DUF501 domain-containing protein and its minibinder: substitutions at the interface

The target is a DUF501 domain-containing protein from Oceanospirillaceae, and the binder is a 74-residue minibinder.

Target sequence: MHRFDTRRQVPTPQQLELIEQQIGREPRGIEAVACATDTGLPLVLQMRTLVADQPFPTLYWLSGRDLCRAIGRIEDSGWVKQIEQALQEDDELRATYLAQQQRYVDKRWQLMRDEDRQRIEQLGFSDLFDRYGIGGIAQWDKVRCLHMQYAHWLAEGDNIIGERLEQEFSLSKQAYRL

Starting binder, the first template: NEEEDEERRRRLLNGFFFQLYLFPGFVERFDRLDEEEQRELLRRLLERFQEDLEGEVSEEEFRRAFREFLREYR

Predicted starting complex, target first:
């Protein structure tokens, strides 16, 4: 378990300014801050399922700039291929991960605004939000983006990939400035 | 119909492009690349994510759609 604040909150004006600095441009599609440091620095954003009227299936976005850089170095080390191989070779791990994928899809529907659900149905994208899992991908046995796996773990704890990242690299034990 | 299928594909692509838009440093890196480098970056992205897109998307369509996305949403 990590020590960050997971209370779901509408971003304050100061947090919006920090998020703009983290992303490098005006943010769009933010529903809430889903995880922040004890000083209020946003680390994970809950995203709307429609951004500028376009489907956006990634529920949790990793906004922390220094954290994104740290995870990028882990991706460059080949860790994604190693964990995807472990998923292929370990039936219990894979079954756990696939169950988490389904709960992620269910949670995204649960958190979706009623108006966004109606618009998604009008646009014919309901099936996309049933099929696309963690990180907005359709192949649920893949990992692809560690940023989105770790964001999900920070926000909800229900992600075995993020849990293993924390066990190996202690990412939540570091101090982040942005 | 064909017009509805094209609009659906465009919206799906724009949703994907918003992920790139929100990723720290991506748009700035893209803007600093020359035209050939931009084409190669977009080609690699399409190759990586083609299986997650509905229907087959050509390199030319993907590149055109991304440039249109940037004009509209940057």
């Amino acid at each position: 378990m990590h020590r960050f604040d997971t209370r779901r909150q509408v971003p304050t004006p100061q947090q919006l300014e920090l998020i703009e600095q983290q992303i490098g441009r005006e943010p769009r599609g933010i529903e809430a801050v889903a995880c922040a440091t004890d000083t209020g620095l946003p680390l994970v954003l809950q995203m709307r399922t429609l951004v500028a009227d376009q489907p956006f299936p990634t529920l949790y976005w990793l906004s922390g700039r220094d954290l994104c850089r740290a995870i990028g170095r882990i991706e460059d080390s080949g860790w994604v291929k190693q964990i995807e191989q472990a998923l292929q070779e370990d039936d219990e791990l894979r079954a756990t991960y696939l169950a988490q994928q389904q709960r992620y899809v269910d949670k995204r529907w649960q958190l979706m605004r009623d108006e966004d659900r109606q618009r998604i149905e009008q646009l014919g994208f309901s099936d996309l939000f049933d099929r696309y899992g963690i990180g907005g991908i359709a192949q649920w046995d893949k990992v692809r983006c560690l940023h989105m796996q770790y964001a999900h773990w920070l926000a909800e704890g229900d992600n075995i990939i993020g849990e293993r990242l924390e066990q190996e690299f202690s990412l939540s034990k570091q101090a982040y400035r942005l | 119909n064909e017009e509805e299928d094209e609009e659906r594909r465009r919206r799906l692509l724009n949703g994907f492009f918003f992920q790139l838009y929100l990723f720290p440093g991506f748009v700035e890196r893209f803007d600093r690349l020359d035209e050939e480098e931009q084409r190669e970056l977009l080609r690699r992205l399409l190759e990586r994510f083609q299986e997650d897109l509905e229907g087959e998307v050509s390199e030319e369509e993907f590149r055109r759609a991304f440039r249109e996305f940037l004009r509209e949403y940057r």

Every structure and every binding outcome here comes from a structure prediction model; none has been measured in an assay.

Tell me if L12A together with D52L, in helices 1 and 3 of the binder, compromises binding.

Result: Yes, binding is predicted to be badly compromised. In the template, L12 packs against the target's F125 and L128. D52 forms a salt bridge with the target's R144, its side chain bonds to the backbone of A138, it packs on I137, and its own backbone bonds to Y132. The mutant has no reliable predicted placement on the target, so its new contacts can't be read. A likely reason is that alanine offers less greasy surface and leucine cannot pair with an arginine, but the two losses can't be separated. The template stays as it was.

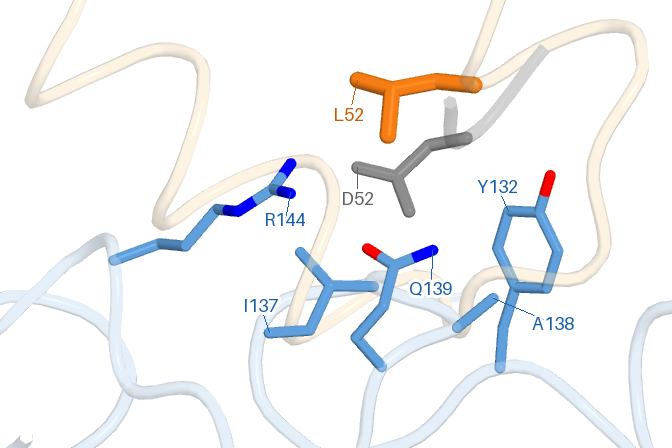
D52L laid onto the earlier design's pose, with the old side chain in gray, the new one in orange, and the target's Y132, I137, A138, Q139 and R144 in blue. These views use one predicted model apiece and draw its polar contacts as dashes; the text counts only contacts that most of the models share.

Good or bad for binding: R8V in helix 1 with D52E in helix 3?

Result: Bad, and by a large margin in the prediction. R8 starts with a salt bridge to the target's D127, a side-chain bond to the backbone of G124, and packing on F125. V8 keeps only the packing. E52, by contrast, holds on to the salt bridge with R144 and the other contacts of D52, and adds packing on Y132 and A138. The contacts therefore point towards the lost charge at position 8, though the pair was never split. F18 and Y21 also lose contacts with the target's R28. The template is unchanged.

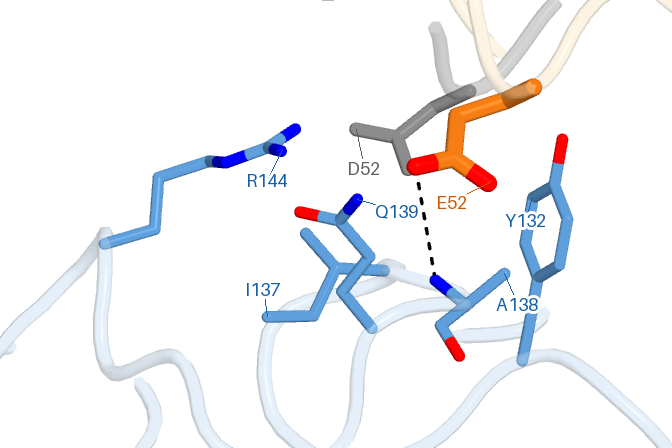
D52E in the binder's helix 3, near the target's Y132, I137, A138, Q139 and R144.

State whether F18R, in the middle of helix 1, is favourable or unfavourable for binding.

Result: Unfavourable, strongly so by prediction. F18 packs on the target's R28, V51, A52, Q54 and F56. R18 keeps only V51 and F56. Y21 and R48 each lose a bond to the target's backbone as well. This is a single substitution, so the drop belongs to it, and the probable reason is that a charged side chain suits this largely greasy patch poorly. F18 remains in the template.

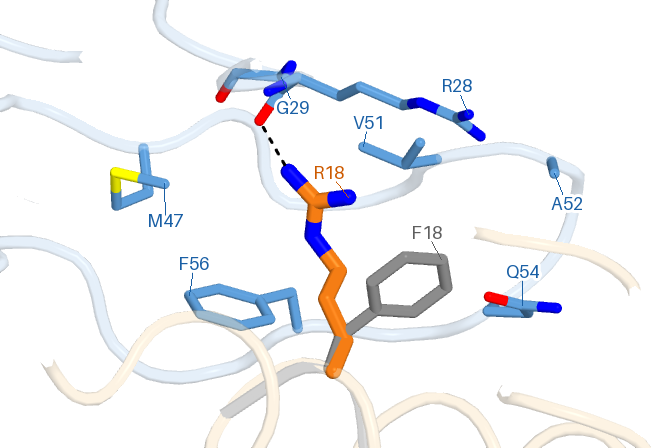
F18R in helix 1, with the target's R28, G29, M47, V51, A52, Q54 and F56.

Does R48A, in helix 3, reduce the binder's affinity for the target?

Result: No, predicted affinity seems steady. The side chain of R48 bonds to the backbone of the target's R144, while A48 hardly reaches that residue. The neighbouring E51 loses its salt bridge with R144 too. Since the prediction holds up without either contact, neither appears essential in this template. With no gain to keep, R48 stays.

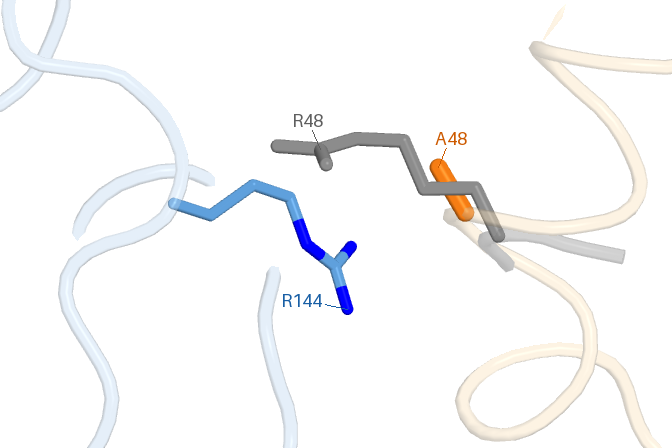
R48A in helix 3, beside the target's R144.

Indicate whether R48W, at the same position, raises, lowers, or preserves binding to the target.

Result: Preserves it, according to the model. The bond from R48 to the backbone of the target's R144 goes, and W48 packs on R144 and C145 instead. Elsewhere, Y73 loses its bond to the target's Q54. A small side chain and a large aromatic one both leave the prediction about where it was, which suggests that position 48 is not demanding. The template keeps R48.

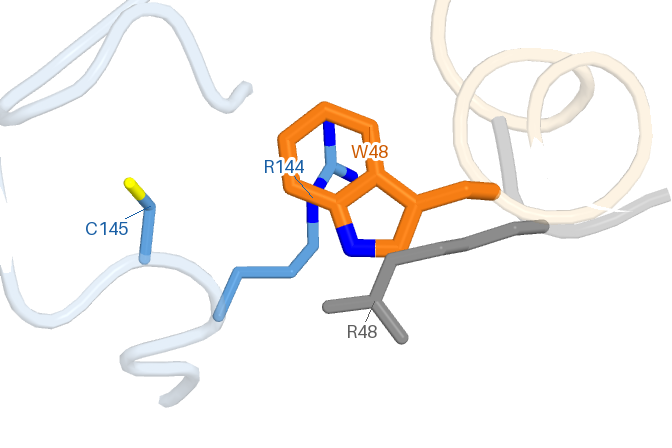
R48W in helix 3, beside the target's R144 and C145.

Will R11N, in helix 1, let the binder engage the target more strongly?

Result: No, much less strongly, as predicted. R11 makes a salt bridge with the target's D53, bonds to that residue's backbone, and packs on Q54, L123 and F125. N11 still bonds to the D53 backbone and still packs on Q54 and F125, but asparagine is shorter and uncharged, so the salt bridge is gone. That is the likeliest reason for the fall. The binder's E7 also ends up near D53, like charge facing like, and F18 loses its packing on A52 and Q54. R11 stays in the template.

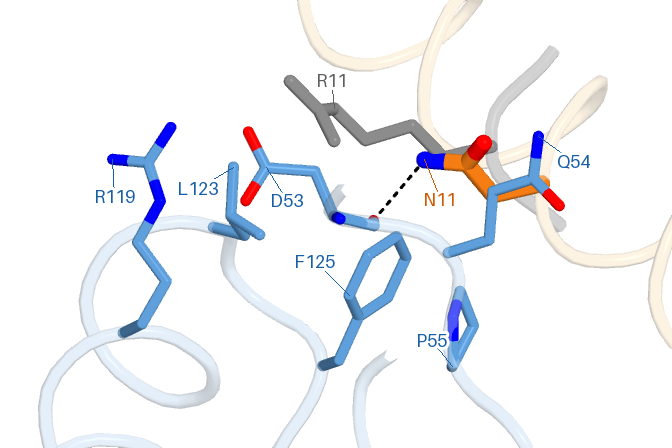
R11N in helix 1, with the target's D53, Q54, P55, R119, L123 and F125.

Tell me if F23Y, in the loop after helix 1, compromises binding.

Result: It doesn't; predicted binding is intact, though no stronger. F23 packs on the target's W61 and H147. Y23 keeps both contacts and adds a bond to H147. Tyrosine is still aromatic, which probably explains why the packing survives, but the extra bond brings no visible benefit. F23 stays in the template.

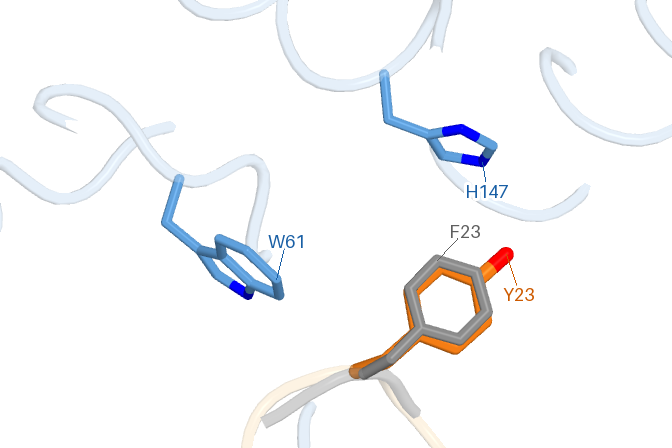
F23Y in the loop after helix 1, with the target's W61 and H147.

Good or bad for binding: R8F in helix 1 with E54D in the loop after helix 3?

Result: Bad, with a large predicted loss. In the template, R8 pairs with the target's D127, bonds to the backbone of G124 and packs on F125, while E54 forms a salt bridge with R131. The model can't settle the mutant on the target, so there are no new contacts to compare. Phenylalanine could still pack but cannot pair with D127, and aspartate keeps the charge of E54 on a shorter side chain. Position 8 is the more obvious suspect, yet the pair leaves this open. Neither substitution is kept.

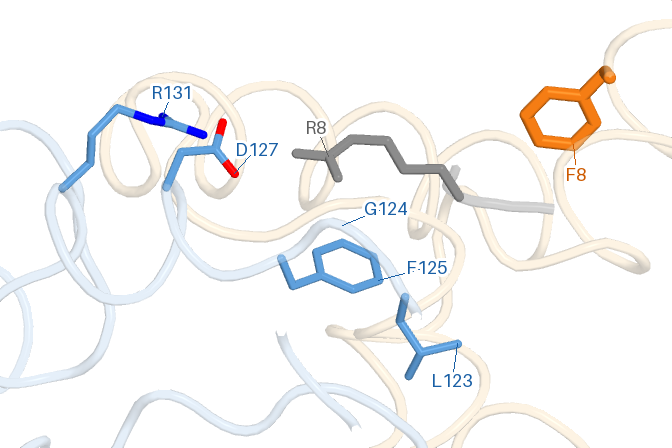
R8F laid onto the earlier design's pose, with the target's L123, G124, F125, D127 and R131.

State whether F18L in helix 1, made with P24Q in the loop that follows, is favourable or unfavourable for binding.

Result: Unfavourable, a plain step down in the prediction. L18 keeps the packing on the target's V51, Q54 and F56 but loses R28 and A52. P24 scarcely meets the target's Q22 and I23, whereas Q24 packs on Q22 and R65. Y21 loses contacts with E26 and R28, and Y73 loses its backbone bond to R28. Leucine is greasy but smaller than phenylalanine and not aromatic, which may be why it fills the patch less well. P24Q could share the blame. The template still has F18 and P24.

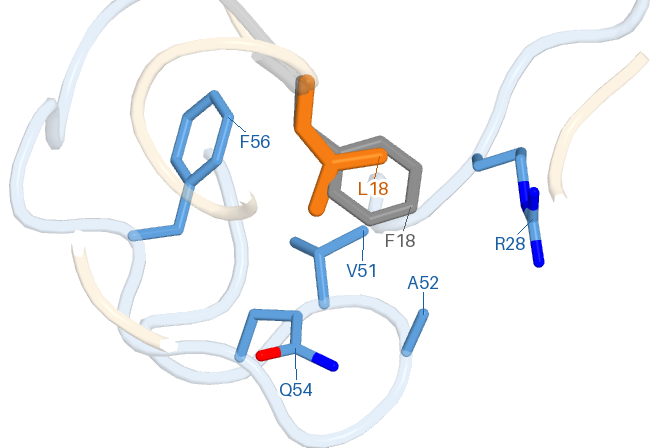
F18L in helix 1, with the target's R28, V51, A52, Q54 and F56.

Does the pair A65R and Y73F, both in helix 4, reduce the binder's affinity for the target?

Result: No, predicted affinity seems to increase. Y73 bonds through its side chain to the target's Q54, bonds through its backbone to R28, and packs on R28 and A52. F73 keeps the backbone bond and the packing on A52, and loses the rest. Position 65 has no steady contact with the target before or after. Y21 also loses its contacts with E26 and R28. The listed contacts only shrink, so they don't explain the gain, and neither substitution can claim it alone. Both are carried forward: the template now has R65 and F73.

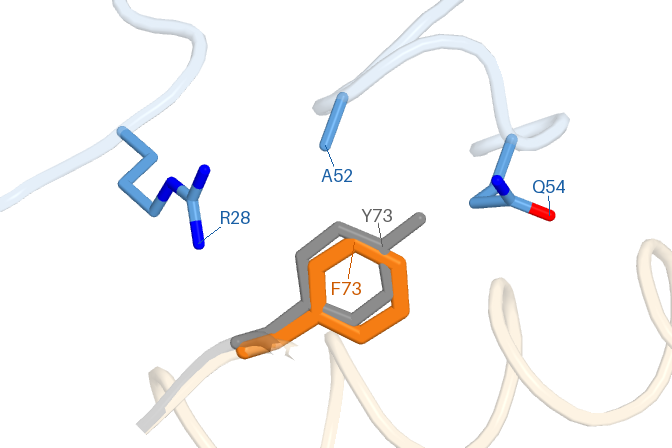
Y73F in helix 4, with the target's R28, A52 and Q54.

Indicate whether E2D, near the start of helix 1, and E56R, in the loop after helix 3, together raise, lower, or preserve binding to the target.

Result: They lower it, by a wide predicted margin. Neither E2 nor E56 has a steady contact with the target in the template, and the mutant has no dependable predicted placement. E2D keeps its negative charge, while E56R reverses one, so E56R is the larger chemical change. Still, the contacts don't explain the result, and the two are not tested apart. The template keeps E2 and E56.

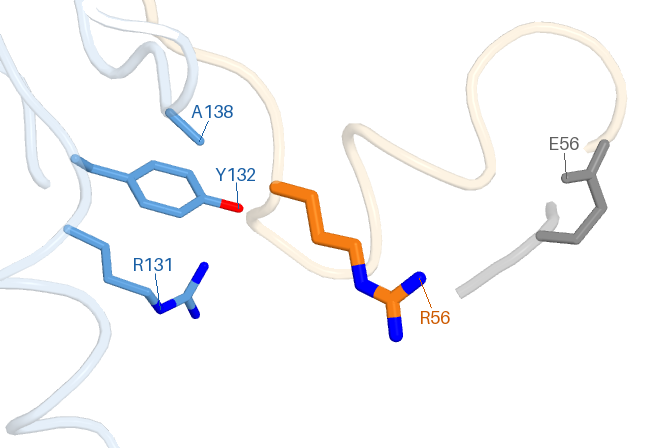
E56R laid onto the earlier design's pose, with the target's R131, Y132 and A138.

Will V27E, in helix 2, with G55V, in the loop after helix 3, let the binder engage the target more strongly?

Result: Yes, more strongly, the model predicts. V27 packs on the target's R25, and E27 forms a salt bridge with it. G55 has no steady contact, and V55 only grazes Y132. R11 also gains packing on P55, and the backbone of E51 gains a bond to Q139. Placing a negative charge beside an arginine is a sensible reason for the improvement, although G55V may contribute. Both substitutions join the template, which now carries E27, V55, R65 and F73.

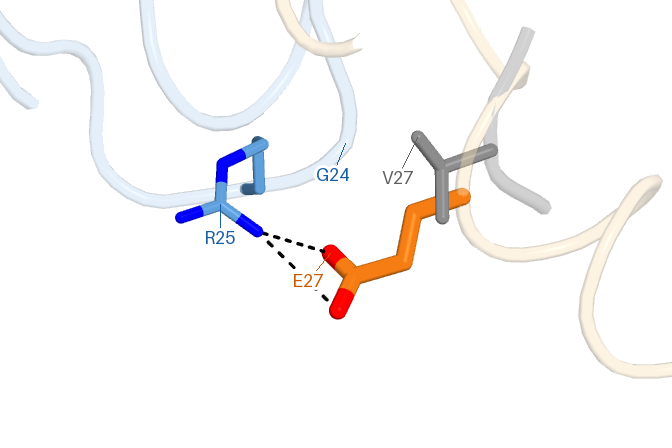
V27E in helix 2, with the target's G24 and R25.

Tell me if P24I, in the loop after helix 1, and E54Q, in the loop after helix 3, compromise binding when made together.

Result: Yes, predicted binding is severely compromised. In the current template, P24 packs on the target's C68, and E54 packs on A138 and bonds to Q139. The mutant can't be placed with confidence, so what replaces those contacts is unknown. Glutamine is close in size to glutamate but lacks its charge, and isoleucine lacks proline's rigid ring. Either change could matter, and the result doesn't say which. P24 and E54 stay.

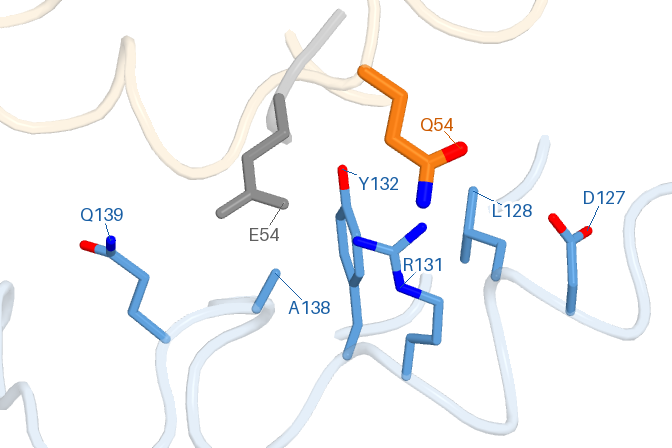
E54Q in the loop after helix 3, with the target's D127, L128, R131, Y132, A138 and Q139.

Good or bad for binding: R11M with N14T, both in helix 1?

Result: Bad, a plain predicted loss. M11 keeps all of R11's packing, on the target's Q54, P55, L123 and F125, but gives up both the salt bridge with D53 and the bond to its backbone. T14 still packs on Q54 but drops N14's bond to it. Methionine is long enough to pack but has no charge, so the missing partner for D53 is a reasonable explanation, with N14T possibly adding to it. The template holds on to R11 and N14.

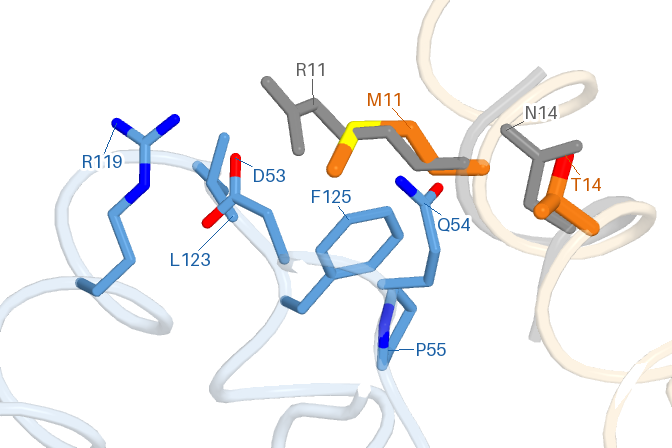
R11M and N14T in helix 1, with the target's D53, Q54, P55, R119, L123 and F125.

State whether Y21Q, in helix 1, is favourable or unfavourable for binding.

Result: Favourable, a plain gain in the prediction. In the current template, Y21 packs on the target's R25. Q21 keeps that contact and adds a bond to R28. There are small costs elsewhere: N14 loses its bond to Q54, and L22 its packing on F56. Being a single substitution, Y21Q earns the credit, and a polar side chain that can bond to an arginine is the probable reason. Q21 joins the template, alongside E27, V55, R65 and F73.

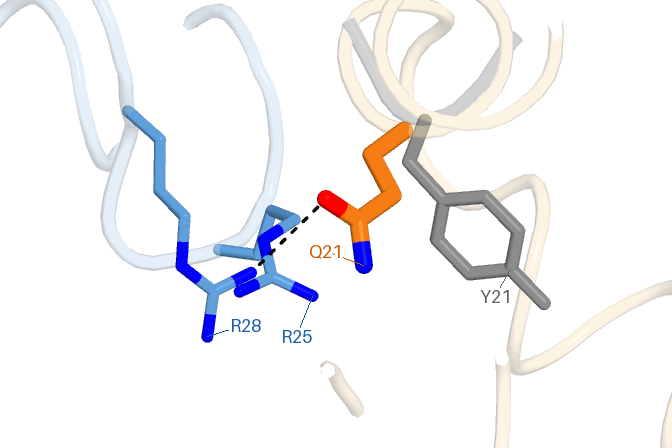
Y21Q in helix 1, with the target's R25 and R28.

Does G15A together with Q21L, both in helix 1, reduce the binder's affinity for the target?

Result: Yes, predicted affinity seems to decrease, and by a lot. L21 still packs on the target's R25 but can't bond to R28 as Q21 does. Position 15 lightly brushes Q54, P55 and F56 both before and after. Further off, L12 loses packing on L128 and R11 loses P55, while L22 regains F56. The lost polar contact at position 21 fits the fall, but may not account for its size, and G15A can't be cleared. G15 and Q21 remain.

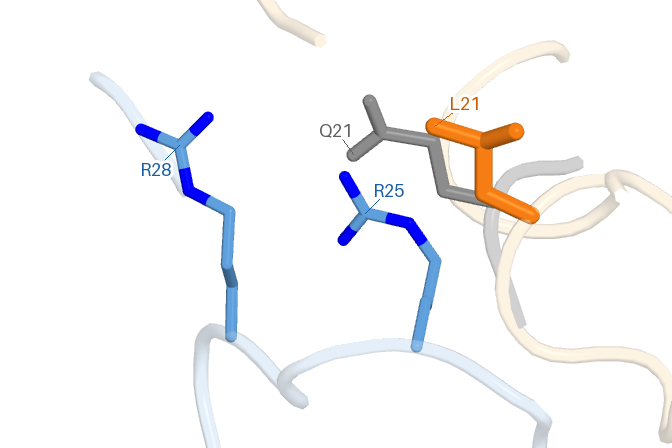
Q21L in helix 1, with the target's R25 and R28.

Indicate whether F16L, in helix 1, raises, lowers, or preserves binding to the target.

Result: Lowers it, plainly, in the prediction. Neither F16 nor L16 has a steady contact with the target, so any effect is indirect. R11 loses its packing on P55, and the backbone of E51 loses its bond to Q139. D52 swaps a backbone bond with A138 for one with Y132. Leucine is smaller and not aromatic, which might disturb the binder itself, but the contacts don't settle that. The template keeps F16.

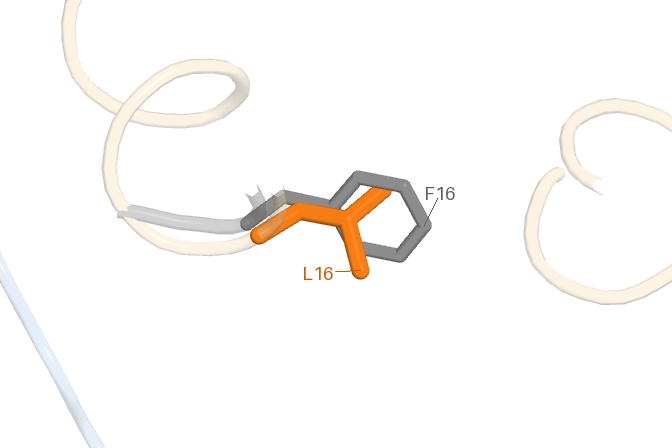
F16L in helix 1, where no target residue lies close enough to be drawn.

Will L22E, in helix 1, with L53R, at the end of helix 3, let the binder engage the target more strongly?

Result: No, far less strongly, by prediction. L22 packs on the target's I23, M47 and W61, and E22 keeps only W61. L53 packs on Y132 and bonds through its backbone to R131 and Y132. R53 loses the R131 bond but gains packing on G136 and a side-chain bond to that residue's backbone. A charge set among greasy residues at position 22 is the likelier problem, though the two substitutions come as a pair. Both leucines stay.

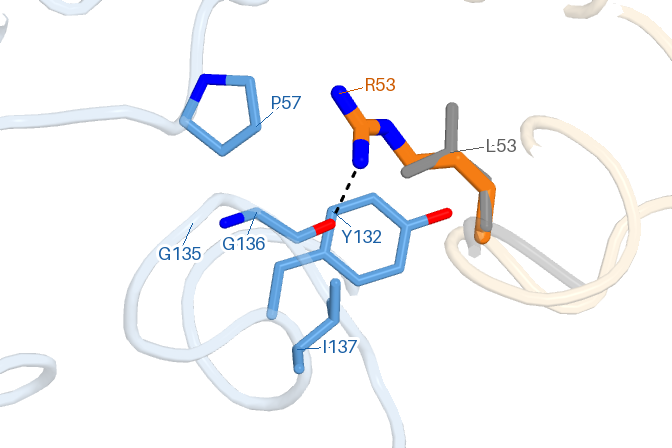
L53R at the end of helix 3, with the target's P57, Y132, G135, G136 and I137.

The best design overall is therefore the template reached with Y21Q. It differs from the starting binder by Y21Q, V27E, G55V, A65R and Y73F, and is predicted to bind far better than that start.

Final binder: NEEEDEERRRRLLNGFFFQLQLFPGFEERFDRLDEEEQRELLRRLLERFQEDLEVEVSEEEFRRRFREFLREFR

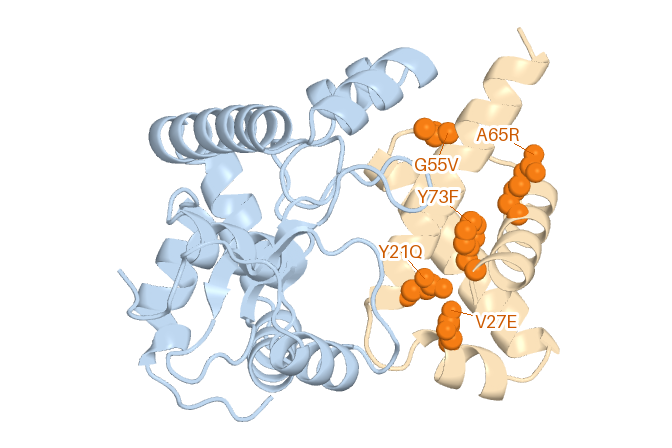
The whole final complex, with the target in pale blue, the binder in pale orange, and the side chains that differ from the start as orange spheres.

What does this target want from a binder? The predictions favor a helix 1 that combines charge and grease, each in its place. Position 11 wants a long, positively charged side chain to pair with the target's D53: asparagine alone fails there, and methionine fails alongside N14T. Position 8 probably wants arginine too, facing D127, since valine and phenylalanine both go with large losses, though each came with a second substitution. Position 18 wants a large aromatic side chain against V51, A52 and F56. Arginine does badly there, and leucine falls short in a pair. Leucines at 12 and 22 look worth keeping against the target's greasy residues, on the weaker evidence of paired mutants.

Near the target's R25 and R28, the predictions favor glutamine at position 21 and, with less certainty, glutamate at 27. On helix 3, D52 and the neighbouring E54 are best left alone: every mutant that changes either one does far worse, but always with a partner substitution. Position 48 tolerates both alanine and tryptophan, and position 23 accepts tyrosine as well as phenylalanine.

The things to avoid are charge in the greasy patch around position 18, loss of the positive charge at 11, and the assumption that a residue without target contacts is free to change. F16L touches nothing on the target, yet its predicted binding still drops.